The residue to notice on this target is a tryptophan, held out on a loop beside a helix that is mostly small and greasy. The target is a flavin reductase from Micromonospora, possibly just one domain of it, and the binder is a nanobody. Everything here, structures and binding effects alike, is computed; nothing has been measured at the bench.

Target, flavin reductase: MNGGTRPHPASPDDHLPVTADWICSTCGADWPCATKQSRLLEEYGHDRAALGVYLASCLAAASAELRRVPVDVLQQRFTGWLPRQRRPF
Starting nanobody: QVQLVESGGGLVQAGGSLRLSCVVSGSISGPHVEGWYRQAPGKQRELVAAILEASMFYYVDSVKGRFTISKDNAKKTVYLQMNSLKPEDTADYFCNLPDPFSGGSRVWGQGTQVTVSS

The predicted pose of the binder on its target:
Amino acid sequence: MNGGTRPHPASPDDHLPVTADWICSTCGADWPCATKQSRLLEEYGHDRAALGVYLASCLAAASAELRRVPVDVLQQRFTGWLPRQRRPF
Amino acid sequence: QVQLVESGGGLVQAGGSLRLSCVVSGSISGPHVEGWYRQAPGKQRELVAAILEASMFYYVDSVKGRFTISKDNAKKTVYLQMNSLKPEDTADYFCNLPDPFSGGSRVWGQGTQVTVSS
Repeated sequence: MNGGTRPHPASPDDHLPVTADWICSTCGADWPCATKQSRLLEEYGHDRAALGVYLASCLAAASAELRRVPVDVLQQRFTGWLPRQRRPF
Repeated sequence: QVQLVESGGGLVQAGGSLRLSCVVSGSISGPHVEGWYRQAPGKQRELVAAILEASMFYYVDSVKGRFTISKDNAKKTVYLQMNSLKPEDTADYFCNLPDPFSGGSRVWGQGTQVTVSS
């Protein structure tokens, strides 16, 4: 019988932020990277309030570490990619 | 890794109060949201209340003025005080503390059932 032991794998594609620069651990882009953005949208689904609150918390923490970056730039980076409802004319 | 145990649910008459507790164990480092969610029968789970960094709070409109989220860091516990309960508050209640430095999807506990009778 094959008794192979599968080691508990690290998840190298988790796309986690690296403090204190908030760079993606997997792809090296500014976090949240494009892959993480897509995964967050899928995970949170319709619960836009929950995703917004999560990203706002991340933004607050990132602002404390990225003090030289203007807050409006960070706001766009963390929340500006969120889909918004198309408005009628 | 964070583990969560919700408690404090039960059956209560409309107008009554309950206090939910979420005991948090495991490593809690860096930014995270302390949040309470609920899922009513046949509906999707929704955020009810949250604590953000800098003592900012979120409440869904239907509970504003009635529910209060709080935390006790020494006890590693997040609370939801629910006053003036209504039958539409009937749901399973869950806490969750999403953390950008943890891999994988959010992990949910068993929750605690709140039933509000009219």

Numbers run straight along each chain. The tryptophan is the target's W22. In the starting model, the binder's F101, in CDR3, sits against it and against the neighboring P17 and T19. Next door, the target helix offers A49, A50, V53, Y54 and C58, which meet the binder's L47, L52, Y58, P98 and P100. At the edge, the binder's R106 pairs with the target's acidic E43. So we have a greasy center with a charged rim. Let's change things and see.

**Design 1: V33->W, F101->A**

Two mutations. In CDR1, V33 rests on the target's V53. In CDR3, F101 covers P17, T19 and W22. We make the first side chain much larger and the second much smaller.

The V33->W, F101->A change hurts predicted binding, and by a large margin. The parent stays. The model no longer settles on one placement for the nanobody, so there are no new contacts to read. Perhaps tryptophan is too bulky for the V53 spot, or alanine too small to cover W22. The pair can't tell us which.

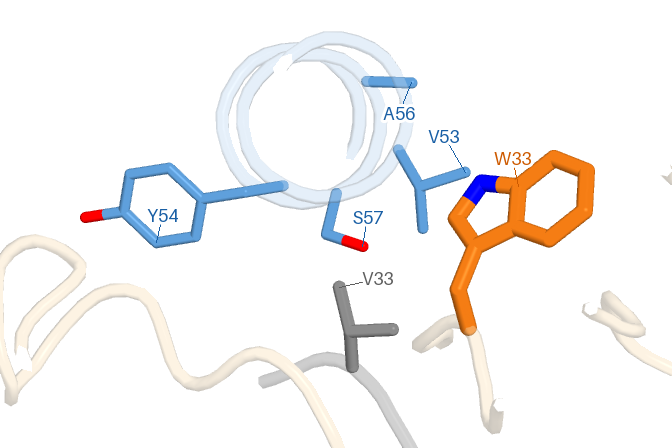
V33->W, with the old side chain in gray, the new one in orange and target residues V53, Y54, A56 and S57 in blue. Here and below, any dashes link polar atoms that lie close in one sampled model; the text follows the consensus of the predictions, so the two can differ.

**Design 2: S105->E**

One mutation, late in CDR3. S105 only brushes the target's E43, and we give it an acid.

S105->E is worth a look, because it is predicted to improve binding to the target. It becomes the new parent. In the model, E105 now rests against E43. That is an acid beside an acid, which charge alone would not favor, so the contact doesn't explain the gain.

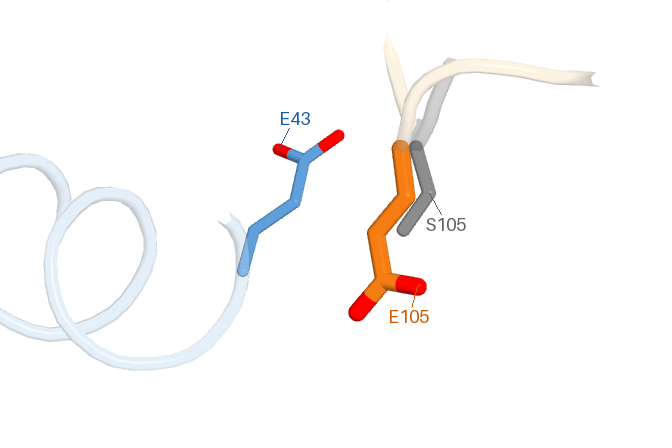
S105->E beside the target's E43.

**Design 3: E53->V, P98->L, P100->I**

Three mutations at the greasy center. E53, in CDR2, just grazes the target's A60. In CDR3, P98 lies on Y54, while P100 reaches P17, W22, W31, Y54 and C58.

Of the two, the parent and this triple variant, the better predicted binder is the variant. All three mutations carry forward. The nanobody also shifts on the target. V53 of the binder now meets S57, L98 keeps Y54, and I100 gathers on Y54, S57 and C58. Elsewhere, the binder's Y37 gains A50, G103 gains a backbone hydrogen bond to K36, and R106 gains one to Y44. P31 and V33 lose their packing on the helix, and L47 loses its backbone hydrogen bond to D47. Trading a charged side chain for a greasy one plausibly suits this helix, but the three mutations share the credit.

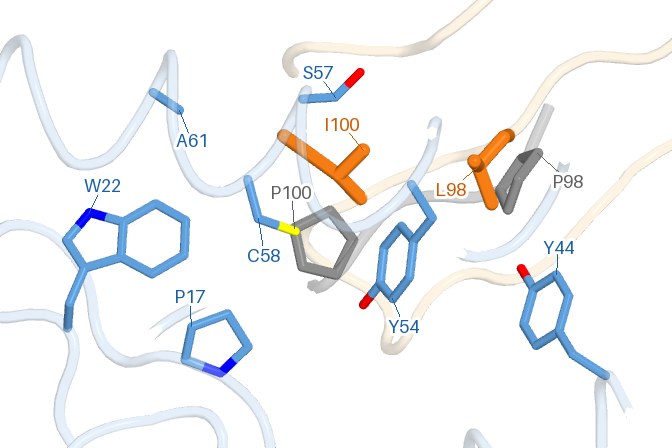
P98->L and P100->I, with target residues P17, W22, Y44, Y54, S57, C58 and A61.

**Design 4: V33->R, F101->Y, S102->F**

In this parent, V33 lies only loosely near V53 and S57. F101 now covers T19, W22 and A61, and S102 skims L16.

Predicted binding with this trio worsens, and steeply. The parent stays. Again the model finds no dependable placement. One suspect is R33, which brings a charge toward a greasy stretch of helix, but the two CDR3 mutations could matter just as much.

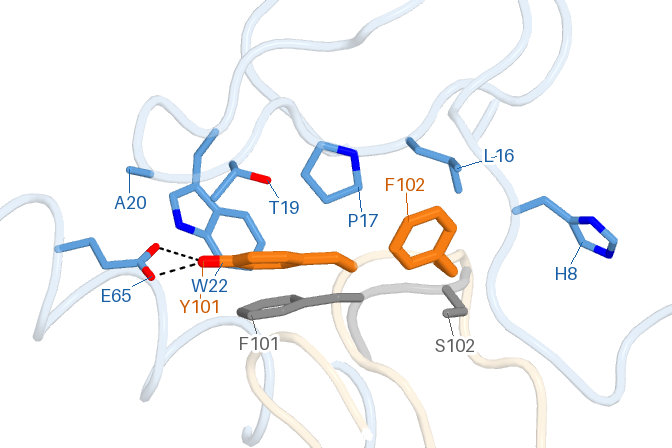
F101->Y and S102->F, with target residues H8, L16, P17, T19, A20, W22 and E65.

**Design 5: V33->H, Y58->L, F101->E**

Same V33, same F101, and now Y58 in CDR2, whose ring lies on the target's A49 and V53.

Looked at V33->H, Y58->L, F101->E today. Predicted call: sharply reduces binding. We keep the parent. The pose is lost, so no replacement contacts can be trusted. An acid at 101 would put charge where the parent has a greasy ring against W22, a likely problem, though not one this trio isolates.

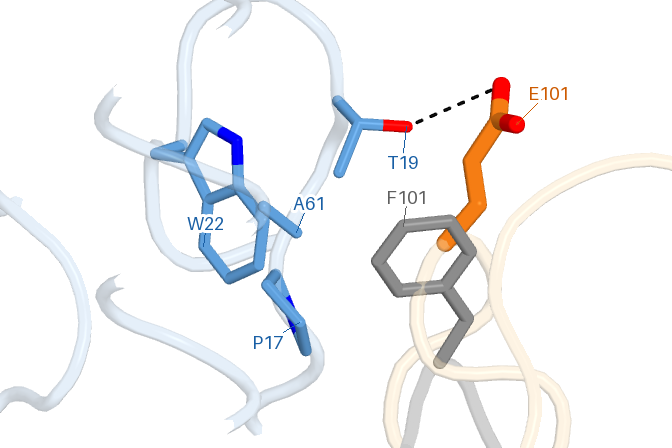
F101->E, with target residues P17, T19, W22 and A61.

**Design 6: M56->K, Y58->F, F101->L**

M56, in CDR2, grazes A56 and A60 of the target. Y58 is on A49 and V53, and F101 on T19, W22 and A61.

The M56->K, Y58->F, F101->L change is neutral for predicted binding, so the parent stays. K56 finds no lasting partner. F58 holds A49 and V53, and L101 holds T19 and W22 but gives up A61. The likely reading is that both spots mainly want greasy surface, which phenylalanine and leucine still supply.

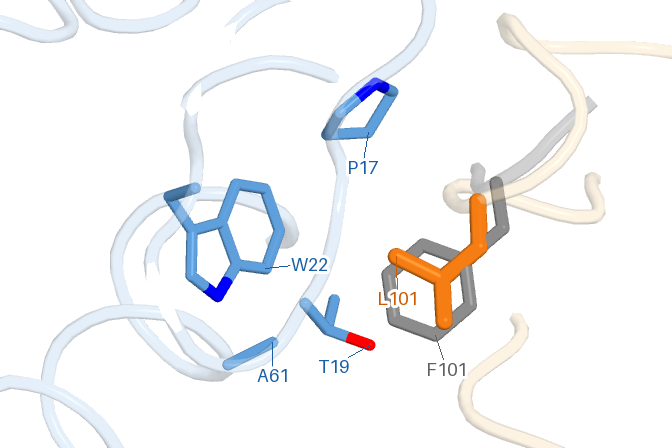
F101->L, with target residues P17, T19, W22 and A61.

**Design 7: F101->M**

Now position 101 by itself. The parent's phenylalanine covers T19, W22 and A61.

F101->M doesn't move predicted binding to the target. The parent stays. M101 keeps T19 and W22, and swaps A61 for P17. Methionine is also long and greasy, which probably explains why it can stand in for the ring.

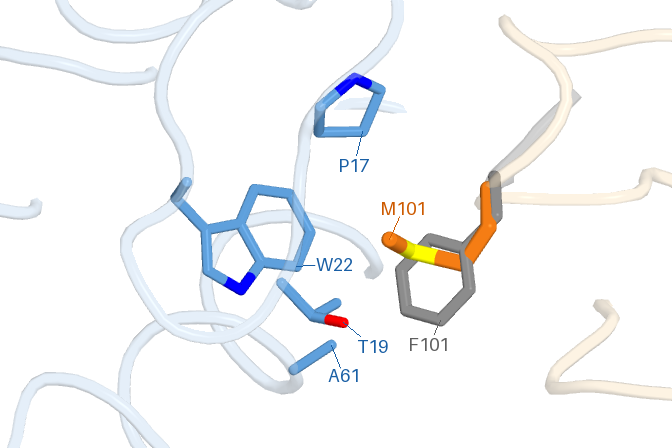
F101->M, with target residues P17, T19, W22 and A61.

**Design 8: G103->R**

G103 sits in CDR3 and has a backbone hydrogen bond to the target's K36. We hang a long, charged side chain on it.

Of the two, the parent and the G103->R variant, the better predicted binder is the parent. R103 does form a salt bridge with D14, R106 picks up another with D47, and F101 adds P17. But the backbone bond to K36 is gone, and so is R106's hydrogen bond to Y44. It seems the new charge pairs don't repay those losses.

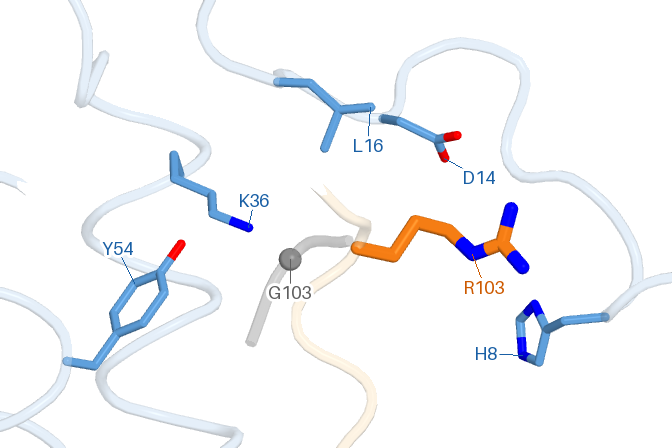
G103->R, with target residues H8, D14, L16, K36 and Y54.

**Design 9: V53->I, Y58->L, G103->Y**

The binder's V53 lies on S57 of the target, Y58 on A49 and V53, and G103 bonds to K36 through its backbone.

Predicted binding with these three worsens dramatically. The parent stays, and the model can't place the variant reliably. Tyrosine is far larger than glycine, so crowding at 103 is a fair guess. Y58->L is here too, as it was in design 5, and neither set tests it alone.

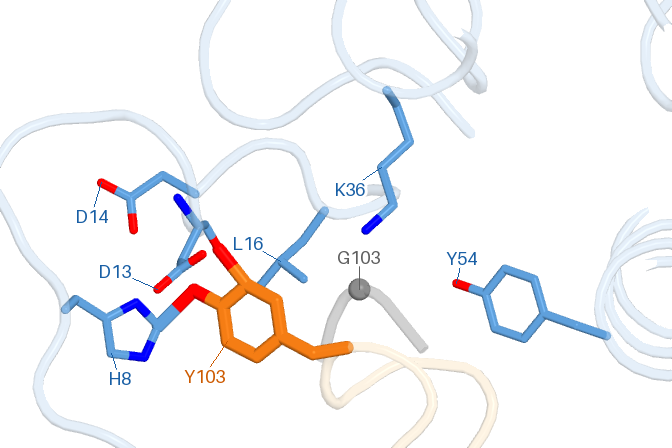
G103->Y, with target residues H8, D13, D14, L16, K36 and Y54.

**Design 10: F101->L, S102->R**

We return to F101, on T19, W22 and A61, and to its neighbor S102, which skims L16.

Looked at F101->L, S102->R today. Predicted call: enhances binding. Both mutations go into the new parent. L101 keeps T19 and W22, R102 still only skims L16, and the binder's V53 now reaches A60. Those contacts don't really explain the gain. F101->L sat in a neutral set earlier, which makes R102 interesting, but nothing here separates the two.

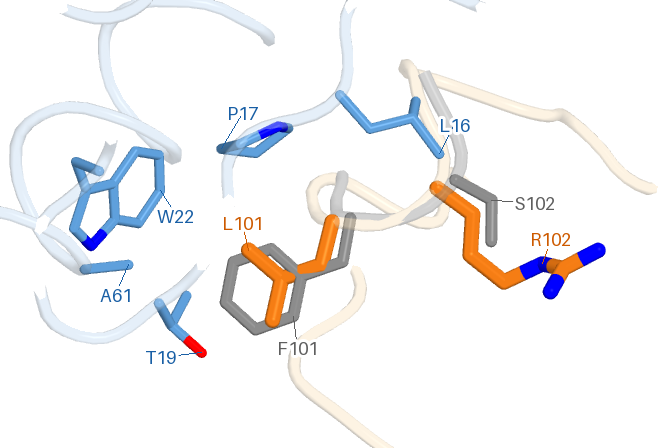
F101->L and S102->R, with target residues L16, P17, T19, W22 and A61.

**Design 11: V33->I, F57->L, G104->R**

V33 is loosely near V53 and S57. F57, in CDR2, has no lasting target contact. G104, in CDR3, has a backbone hydrogen bond to Y54.

The V33->I, F57->L, G104->R change hurts predicted binding. The parent stays. I33 actually sits more firmly on V53 and S57, and L57 still touches nothing for long. R104 ends up near the target's R39, and like charges repel, a possible cost. The bond to Y54 passes to I100's backbone, while G103 loses K36.

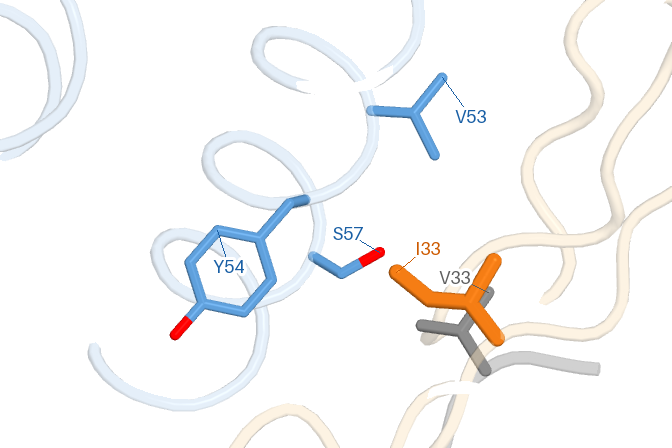
V33->I, with target residues V53, Y54 and S57.

**Design 12: V33->I, Y58->F, R106->T**

V33 and Y58 are as before. R106, at the end of CDR3, both packs against the target's Y44 and hydrogen-bonds to it.

This set is worth a look, because it is predicted to impair binding to the target severely. The parent stays. I33 meets V53 and S57, and F58 keeps A49 and V53 while adding P88. T106 reaches nothing steadily, and I100 trades its packing on Y54 for a backbone hydrogen bond. The shorter threonine probably can't do arginine's work at Y44, though it didn't change alone.

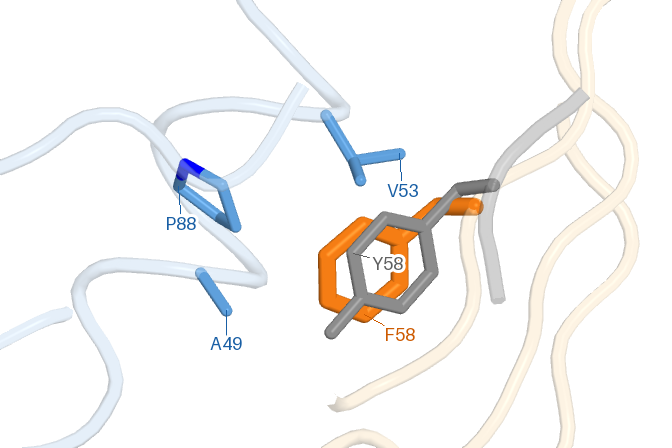
Y58->F, with target residues A49, V53 and P88.

**Design 13: G104->R**

Here is G104->R by itself, starting from that backbone hydrogen bond to Y54.

Of the two, the parent and the G104->R variant, the better predicted binder is the parent. R104 leans on E43, an acid, which looks attractive on paper. But G103 loses its bond to K36, and I100 takes over the one to Y54. A bulky side chain in place of glycine may well disturb this stretch of backbone.

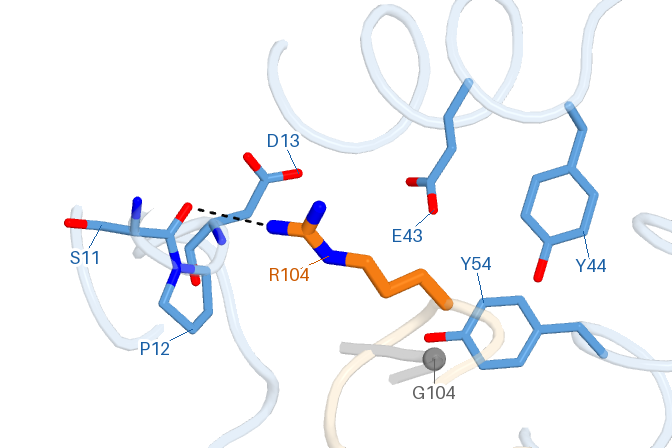
G104->R, with target residues S11, P12, D13, E43, Y44 and Y54.

**Design 14: G104->R, E105->Q**

The same arginine, now with E105 made neutral. In this parent, E105 has no lasting target contact.

Predicted binding with G104->R and E105->Q worsens. The parent stays. R104 forms a salt bridge with E43, and Q105 touches nothing steadily. The backbone bonds change just as they did in design 13. So even a proper charge pair seems not to make up for losing the glycine.

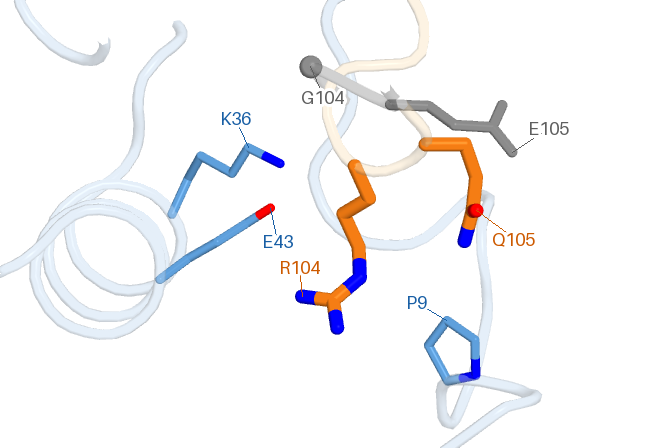
G104->R and E105->Q, with the old binder laid onto the new pose and target residues P9, K36 and E43.

**Design 15: V53->F, L98->A**

The binder's V53 lies on A60, and L98 on Y54. One side chain grows, the other shrinks.

Looked at V53->F, L98->A today. Predicted call: reduces binding. The parent stays. F53 spreads over S57, A60 and A61, but A98 no longer reaches Y54, and R106 loses its hydrogen bond to Y44. Alanine is probably too short for the job at 98, though the pair leaves F53 under suspicion too.

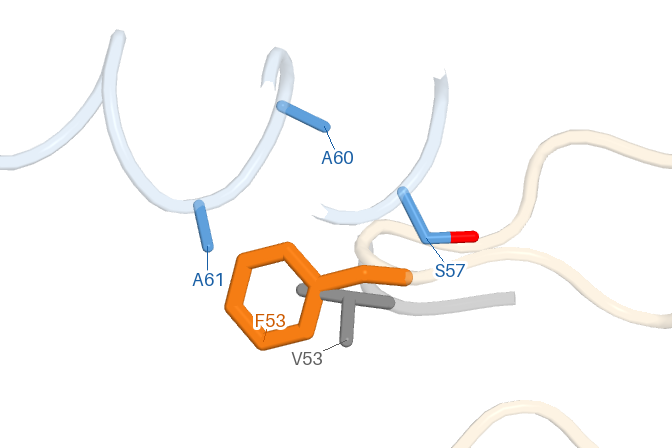
V53->F, with target residues S57, A60 and A61.

**Design 16: L52->K, G104->L**

L52, in CDR2, sits on the target's V53. G104 has its backbone bond to Y54.

The L52->K, G104->L change hurts predicted binding badly. The parent stays. K52 still lies along V53 and adds A56, while L104 finds no steady partner. G103 loses K36, and R106 swaps its Y44 hydrogen bond for a salt bridge with D47. A charged lysine on a greasy patch is a plausible cost, but so is losing the glycine.

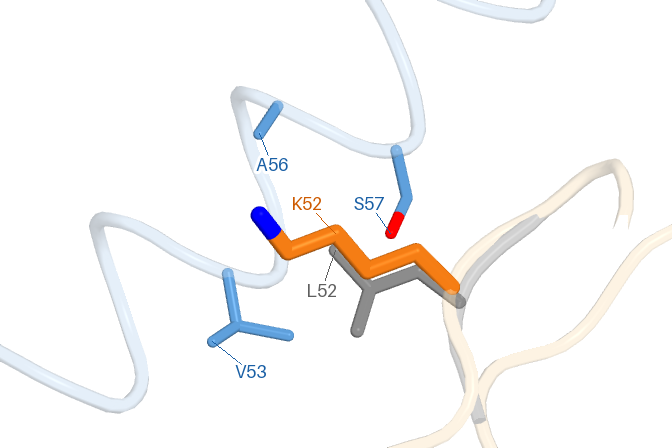
L52->K, with target residues V53, A56 and S57.

**Design 17: Y58->F, D99->N, G104->R**

Y58 is on A49 and V53, D99 in CDR3 has no lasting contact, and G104 bonds to Y54.

This trio is worth a look, because it is predicted to impair binding to the target. The parent stays. F58 keeps both its contacts, and N99 still has none. R104 pairs with E43 but also sits near K36 and R39, where like charges could push back. G103's bond to K36 is missing again.

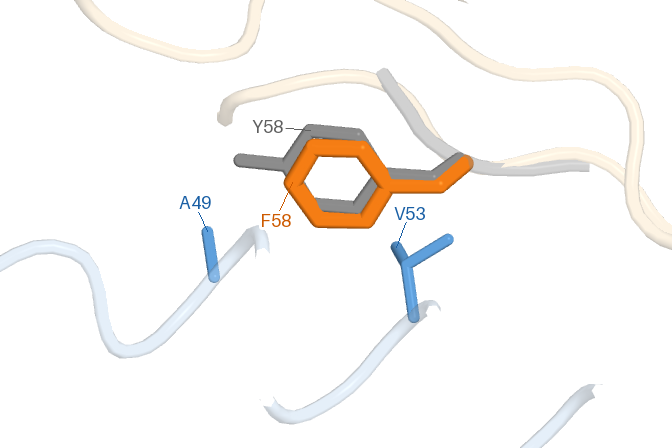
Y58->F, with target residues A49 and V53.

**Where we end up**

The best design is the parent from design 10. It carries E53->V, P98->L, P100->I, F101->L, S102->R and S105->E, and is predicted to bind far better than the start.

Final nanobody: QVQLVESGGGLVQAGGSLRLSCVVSGSISGPHVEGWYRQAPGKQRELVAAILVASMFYYVDSVKGRFTISKDNAKKTVYLQMNSLKPEDTADYFCNLLDILRGGERVWGQGTQVTVSS

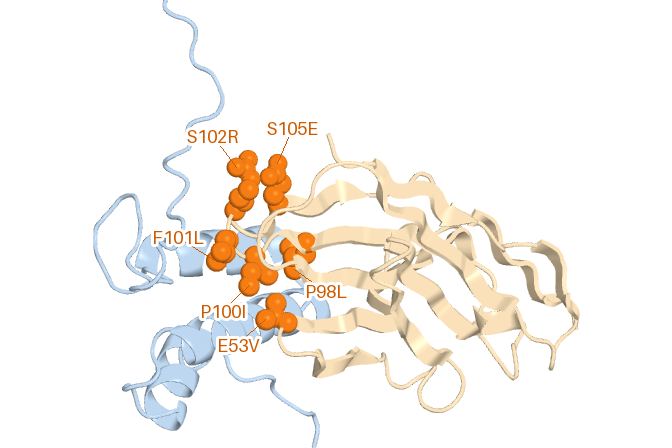
The whole final complex, with the target in pale blue, the binder in pale orange and the side chains that differ from the start as orange spheres.

So what does this target want, as far as the predictions go?

Against the helix, greasy side chains. L47 and L52 sit on V53, V53 of the binder on A60, L98 on Y54, and I100 on Y54, S57 and C58. Position 58 seems to accept tyrosine or phenylalanine; leucine appeared only in sets that failed badly.

At W22 and T19, position 101 favors a sizable greasy residue: phenylalanine, methionine or leucine. Alanine, tyrosine and glutamate all fell in failing sets, never alone.

At 103 and 104, keep glycine. Arginine alone is predicted to hurt at either, even when it finds an acid to pair with.

At 106, arginine on Y44 looks valuable. E105 helped by itself and R102 arrived with a gain, but the contacts explain neither.

At 33, stay with valine for now. Tryptophan, arginine and histidine came with collapses, and isoleucine, despite good contact, was never tried without a suspect partner.